Student: The target is an HdeA/HdeB family protein with this sequence: MRAIILALTMAMTTSSAMADETDDSHRLAVSGRDDYWNCLAREFPRESNKGLSERDFGALIAGACPSERQNFRVALVDFLGLQFPNNEAGANMTTANNAIALAQKDIVTAFARRRAAAK

The starting nanobody, numbered sequentially along its chain, is: QVQLQESGGGLVQAGGSLRLSCAASGFTVKTTSWGWYRQAPGKEREFVAWIYRDGTRNYADSVKGRFTISRDNAKNTVYLQMNSLKPEDTAVYYCARPQNDGGRKRLYWGQGTQVTVSS

Backbone model:
């Protein structure tokens, strides 16, 4: 009886600590995504960018916000590693880079739509 | 409580090599990600190299092919091997790791180690 109770207590403590780490890692990934997106979004309304083609704006966005981009990549890869511990090496990096590319595509698409509407 | 101690900086001629070390206490190296940033005078702190939980590595474009990040789990230490050094690599180099601090994103930083690359 007592040994079983002690084992359950230790298991509960270990389980709670692991869940907290995964939840905190998820919050960091969301914060990193939002920081990167907000940084990219600052380029959208700039008057100096108004005359750019969609292609040239895309090139500007691909190089923009390098610190926020790296911070997002780190947070997302680390979260994915905790959430999916059996993923193959490099799979989480590929997922993170695809998420980065999607954020870039979304801003460029919004720019192209606004530019088309203004014509 | 996590503490990070950098070492191995110094003065080196262009084309030379240095190996930076960062020793950590309070966690195991193989179960977390960490890496290196640098800051030149008057510039923002910039990403250099990172090793992730799954062993994947990534580098800033400016150092790819010249710098290599590695870790030694037995010594709780991360390394940055810097080859083919250039004057533009002159900076204070900081070891960093993400911290899990009650839902807030923070990096733990070391005190930094000066790297000076002369022409």

All structures and effects on binding here are computed, not measured. How does the first round, N58F in CDR2, fare?

Tutor: The swap is predicted to be harmful. The binder's N58 hydrogen-bonds to target Q70 and rests against target M93, whereas the phenylalanine variant has no reliable placement. A bulky ring cannot supply the amide's hydrogen bond, which may be the problem.

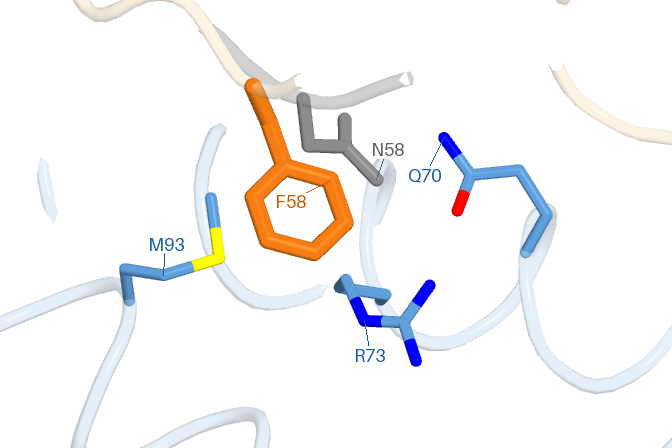
N58F is shown near target Q70, R73 and M93, with the old side chain gray, the new one orange and target residues blue. These views use one predicted model apiece and draw its polar contacts as dashes; the text goes by what most predictions agree on, which may be fewer bonds.

Student: What about R104V in CDR3?

Tutor: It is computed to be unfavorable, so the starting sequence remains the working design. R104 only grazes target L28, yet with valine the binding arrangement becomes uncertain. So faint a contact does not explain the result.

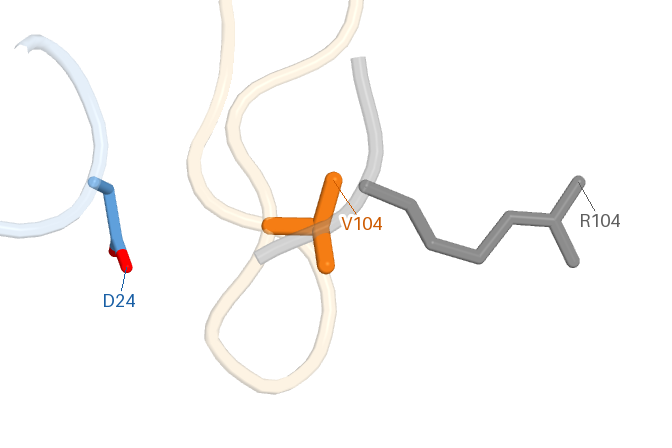
R104V is shown with target D24.

Student: And N100M, in the same loop?

Tutor: This is predicted to be very helpful, and it enters the working design. N100 hydrogen-bonds to target D24, while methionine lies against target D20 and E21. Elsewhere, binder K105 gains packing and a salt bridge with E21, and binder D54 gains a hydrogen bond to the backbone of target G90. The long, flexible methionine may suit the carbon stems of the acidic side chains, though the benefit could also come from those other contacts.

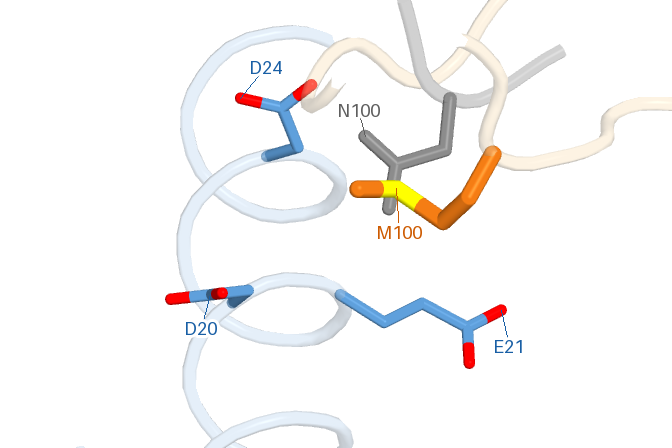
N100M is shown with target D20, E21 and D24.

Student: What does T32Y+M100N do from there?

Tutor: The pair is computed to be unfavorable. Position 32, in CDR1, has no lasting target contact with either residue. Asparagine at 100 merely brushes target E21 and D24, the binder shifts, and its K105 loses hold of E21. Undoing the methionine plausibly accounts for the decline, but an effect of T32Y cannot be excluded.

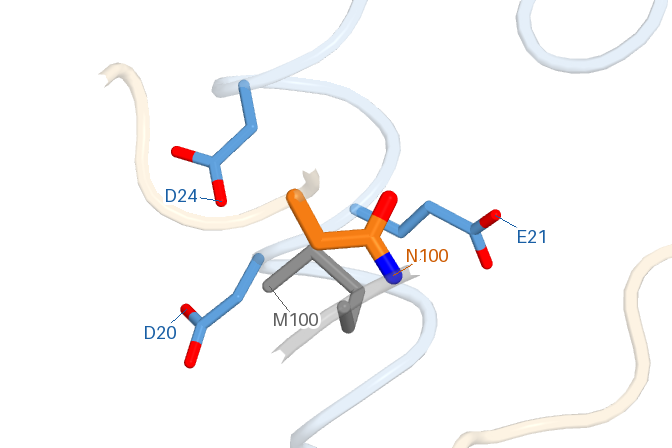
M100N is shown with target D20, E21 and D24.

Student: How does R57T in CDR2 turn out?

Tutor: It is predicted to be harmful. Arginine makes no persistent contact with the target, and threonine only skims target M93, so the contacts leave the cause open.

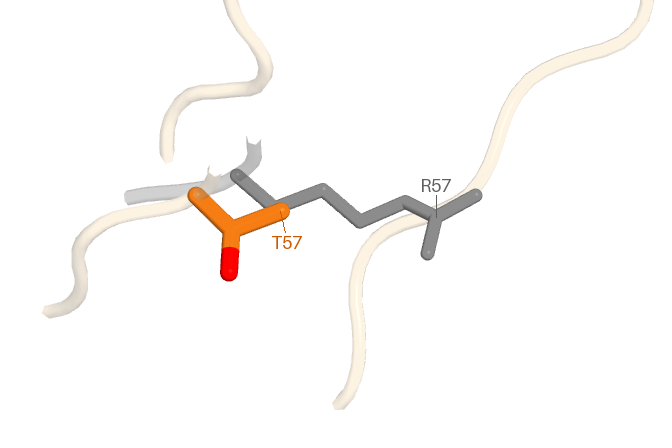
R57T is shown with no target residue near enough to draw.

Student: What happens with K105G in CDR3?

Tutor: Glycine is computed to be unfavorable. K105 lies along target E21, D24, S25 and L28, forms salt bridges with E21 and D78, and hydrogen-bonds to S25 and, through its backbone, D24. Glycine offers only a backbone hydrogen bond to target S31. The binder shifts, bringing its R53 onto target D78 but losing hydrogen bonds to target G90 and Q70. This position seems to benefit from a side chain that can pack.

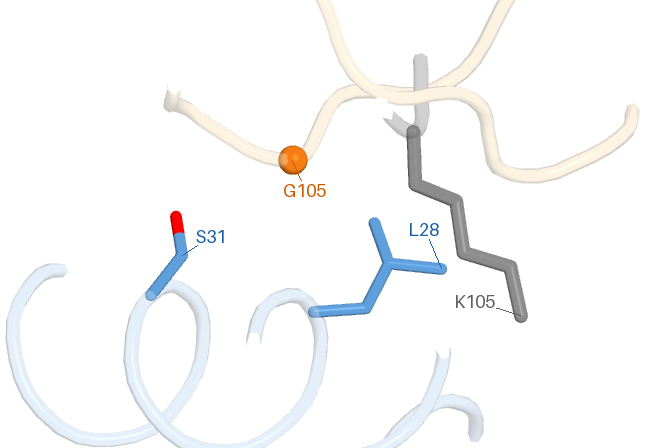
K105G is shown with target L28 and S31, the old binder laid onto the new pose.

Student: And D54L+K105Y?

Tutor: Together they are predicted to be harmful. In CDR2, D54 touches target A89 and hydrogen-bonds to the G90 backbone, while leucine barely reaches target E21. Tyrosine at 105 hydrogen-bonds to target D24 and lies against D24, R27 and L28, but lacks lysine's salt bridges. The binder adopts a different pose, and neither swap can be blamed alone.

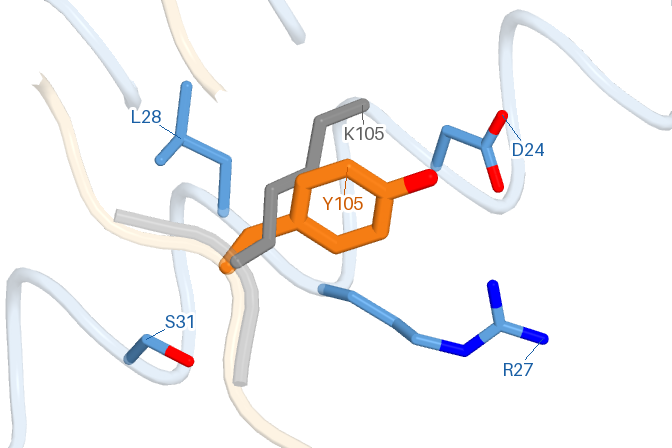
K105Y is shown with target D24, R27, L28 and S31, the old binder laid onto the new pose.

Student: What comes of N58G+G103E?

Tutor: This round is computed to be strongly unfavorable. Glycine at 58 gives up the contacts with target Q70 and M93, and the new CDR3 glutamate only brushes target R27 and S31. The binder shifts and loses its hydrogen bonds to target G90. Removing the amide is a plausible cost, as is restricting a flexible glycine at 103, but their effects are not separated.

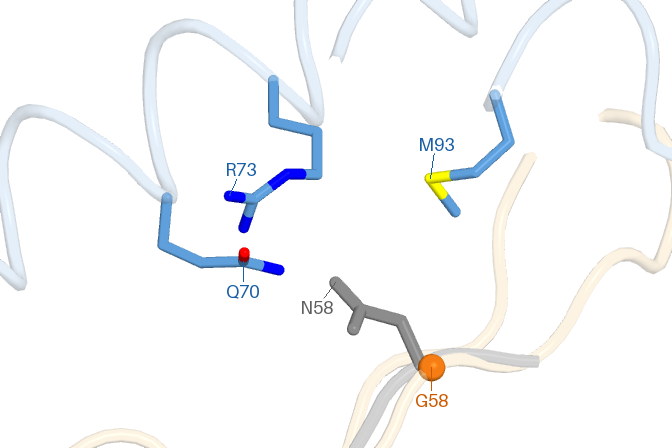
N58G is shown with target Q70, R73 and M93.

Student: How about R53Y+T56S, both in CDR2?

Tutor: That combination is predicted to be very harmful. R53 forms a salt bridge with target E21 and leans on L82, while T56 hydrogen-bonds to the target's G90 backbone and touches M93. The variant cannot be placed with confidence. Tyrosine removes a positive charge and serine a methyl group, and either loss might matter.

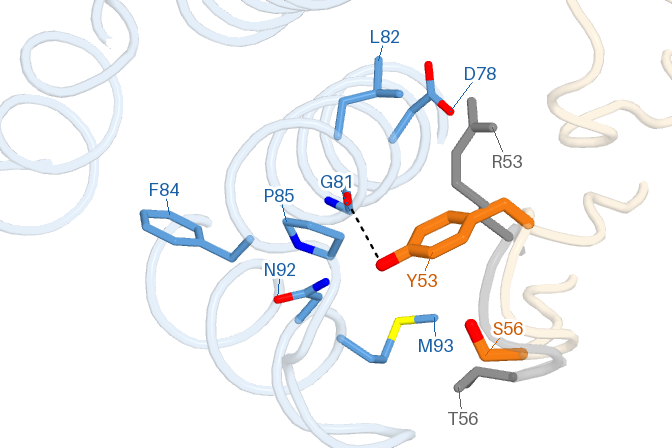
R53Y+T56S is shown with target D78, G81, L82, F84, P85, N92 and M93.

Student: What does K105L do?

Tutor: Leucine is computed to be favorable, and it joins M100 in the working design. It trades lysine's network around target E21 and D24 for packing against N71 and A75 on a target helix. As the binder shifts, its Y52 reaches target R73, and its R53 gains packing and a backbone hydrogen bond with target D78. The hydrogen bonds to target G90 disappear, as does M100's contact with target D20. Glycine at 105 brings similar R53 contacts without the benefit, which suggests that leucine's own nonpolar packing makes the difference.

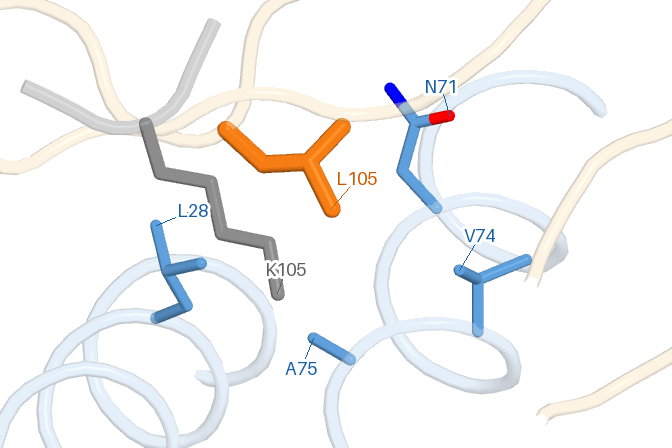
K105L is shown with target L28, N71, V74 and A75, the old binder laid onto the new pose.

Student: Where does N58D leave things?

Tutor: It is predicted to be highly harmful. Aspartate still touches target M93, but the hydrogen bond to target Q70 goes, and binder R53 stops packing against target D78. Since aspartate is almost the same shape as asparagine, the likely cause is its negative charge or its lack of a side-chain hydrogen-bond donor.

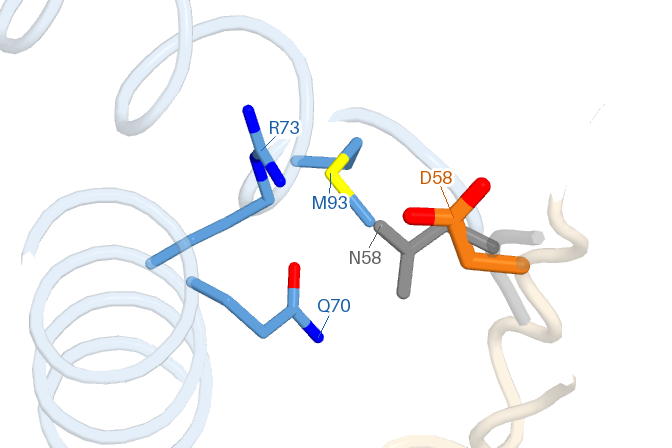
N58D is shown with target Q70, R73 and M93.

Student: And W50I in CDR2?

Tutor: The swap is computed to be very unfavorable. W50 covers target V74, a nonpolar spot on the helix, and no dependable pose emerges with isoleucine. Being hydrophobic is apparently not enough, perhaps because a short, branched side chain lacks the reach of the indole ring.

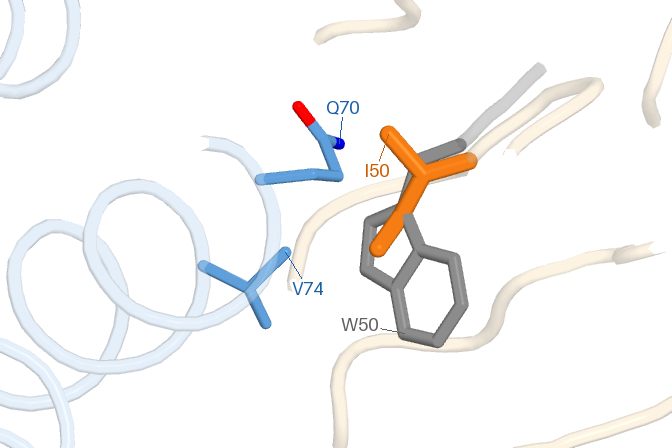
W50I is shown with target Q70 and V74.

Student: What about Y52I, nearby?

Tutor: This too is predicted to be very harmful. Y52 hydrogen-bonds to target Q70 and spreads across R73, V74, V77 and M93. The isoleucine variant has no trustworthy placement, probably because it offers neither the broad ring nor the hydroxyl.

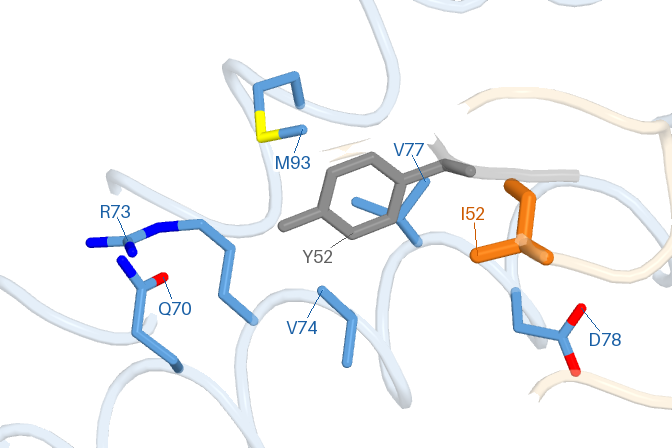
Y52I is shown with target Q70, R73, V74, V77, D78 and M93.

Student: How does W50F fare?

Tutor: Phenylalanine is computed to be strongly unfavorable. Like tryptophan, it sits against target V74, but binder R53 loses its backbone hydrogen bond to target D78, and binder D54 its hydrogen bond to target N92. Taken with W50I, this suggests that tryptophan's full size helps seat the rest of CDR2.

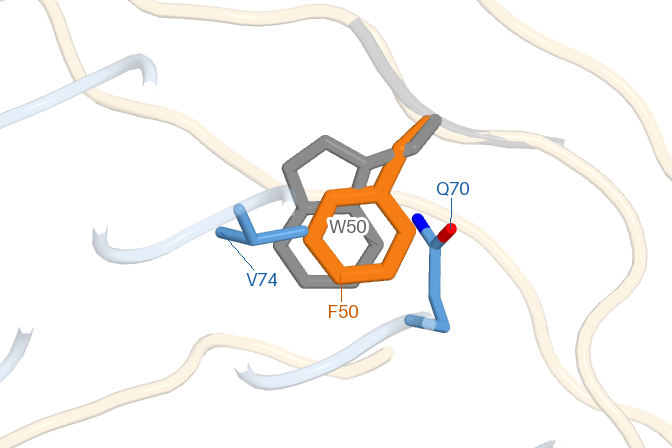
W50F is shown with target Q70 and V74.

Student: What is the outcome for N58S?

Tutor: Serine is predicted to be very harmful. It only grazes target Q70 and M93, where asparagine makes a hydrogen bond and packs. Although polar, it is probably too short. The variants at 58 all fit a preference for a neutral amide of asparagine's length.

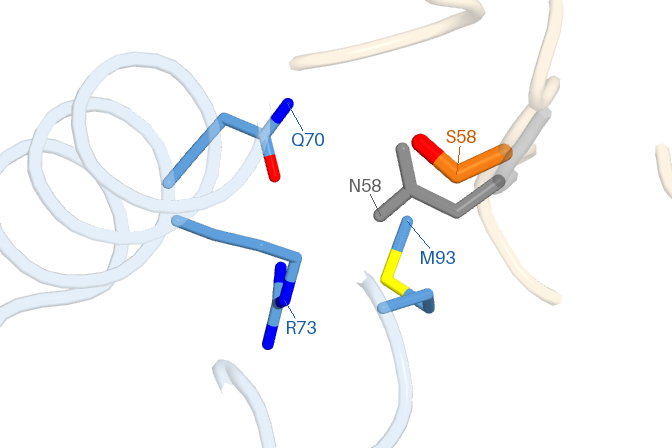
N58S is shown with target Q70, R73 and M93.

Student: And R104K?

Tutor: It is predicted to be harmless, with essentially no change, and the working design keeps arginine. In the current pose, R104 forms a salt bridge with target D35 and a hydrogen bond to S31. Lysine retains only the salt bridge, so the charge appears to matter more than that hydrogen bond.

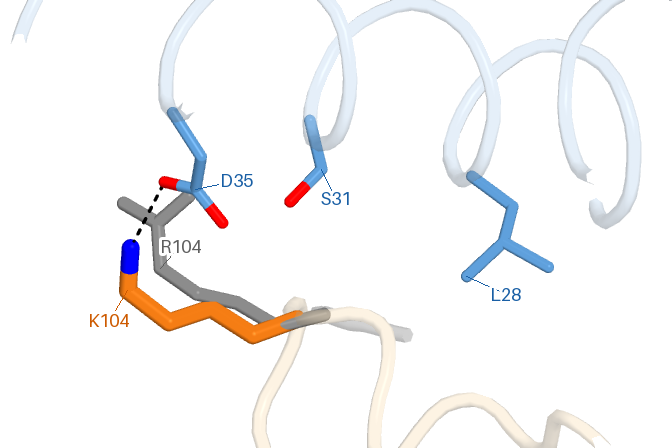
R104K is shown with target L28, S31 and D35.

Student: What happens with Q99Y+M100N in CDR3?

Tutor: The pair is computed to be favorable, and both swaps pass into the working design. Neither glutamine nor tyrosine at 99 holds a steady target contact. M100 lies against target D24 and L28, and asparagine keeps only L28. Meanwhile, target V74 gains packing from binder L105 and loses it from binder P98. The loop may settle differently, but the direct contacts do not explain the gain, and neither swap can take the credit alone.

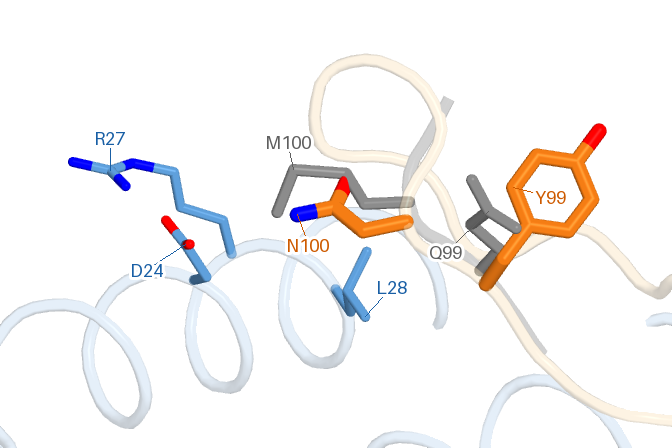
Q99Y+M100N is shown with target D24, R27 and L28.

Student: How about Y52F+L107W?

Tutor: This round is predicted to be harmful. Phenylalanine preserves the ring packing at 52 but cannot hydrogen-bond to target Q70. In CDR3, tryptophan rests on target N71 and V74, where leucine hardly reaches N71. CDR2 regains hydrogen bonds to target G90, while its R53 lets go of target D78 and its D54 of target N92. Either the missing hydroxyl or the added bulk could be responsible.

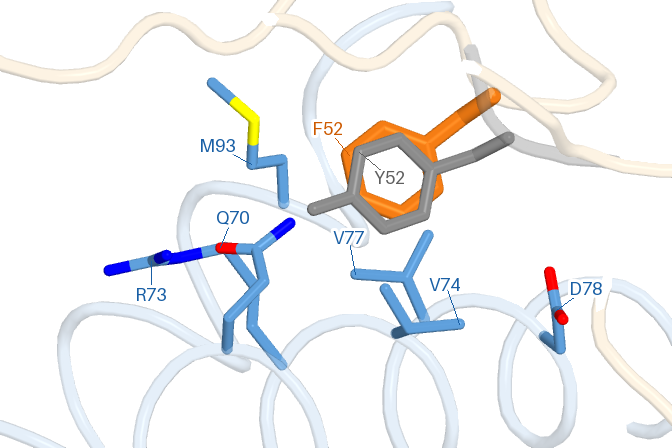
Y52F is shown with target Q70, R73, V74, V77, D78 and M93.

Student: And P98L+R104S, both in CDR3?

Tutor: They are computed to be strongly unfavorable together. Leucine at 98 presses against target N71 and V74, where proline only skims V74, but binder L105 moves off V74 and A75 onto target L28. Serine at 104 loses the salt bridge to target D35 and makes no steady contact. The lost charge, the displaced L105 and the removal of a rigid proline are all plausible costs.

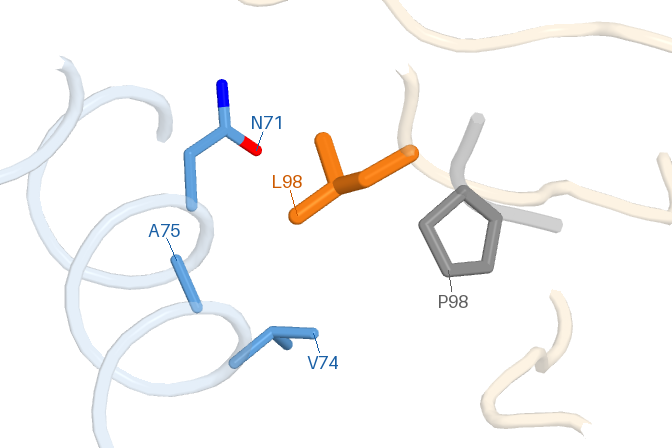
P98L is shown with target N71, V74 and A75.

Student: Which design comes out best overall?

Tutor: It is the working design carrying Q99Y+K105L, with position 100 back at its starting asparagine. It is computed to be far more favorable than the start, and its interface is predicted with confidence. Its sequence is: QVQLQESGGGLVQAGGSLRLSCAASGFTVKTTSWGWYRQAPGKEREFVAWIYRDGTRNYADSVKGRFTISRDNAKNTVYLQMNSLKPEDTAVYYCARPYNDGGRLRLYWGQGTQVTVSS

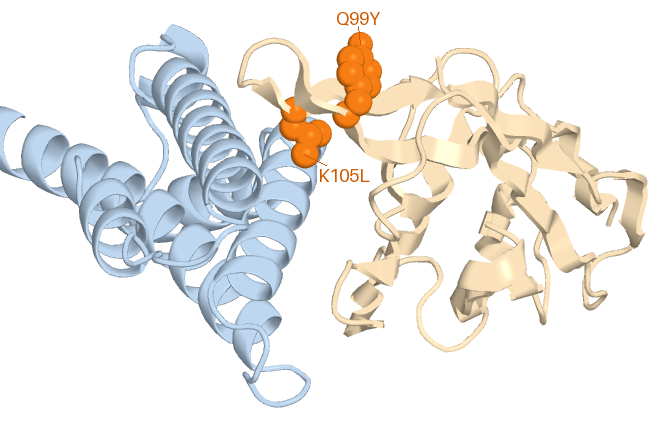
The whole final complex is shown with the target pale blue, the binder pale orange and the side chains that differ from the start as orange spheres.

Student: So what does this target want from a binder?

Tutor: The predictions favor an aromatic CDR2 core against the target helix bearing Q70 and V74. That means tryptophan at 50 over V74, tyrosine at 52 spanning R73, V74, V77 and M93, and asparagine at 58 joining that tyrosine in hydrogen-bonding to Q70. They also favor keeping binder R53, which meets target E21, D78 and L82, and T56, beside target M93, though these two are only changed together. Binder S33 and F47 contact target D78 and Q70 respectively, but are never varied.

In CDR3, the predictions favor leucine at 105 against target N71, V74 and A75, and a positive charge at 104, arginine or lysine, facing target D35. The preference at 100 appears to depend on the surrounding loop. They argue against shrinking the aromatics at 50 and 52, replacing the amide at 58, or stripping the side chain from 105. Even close substitutes such as W50F and N58D are predicted to be very harmful.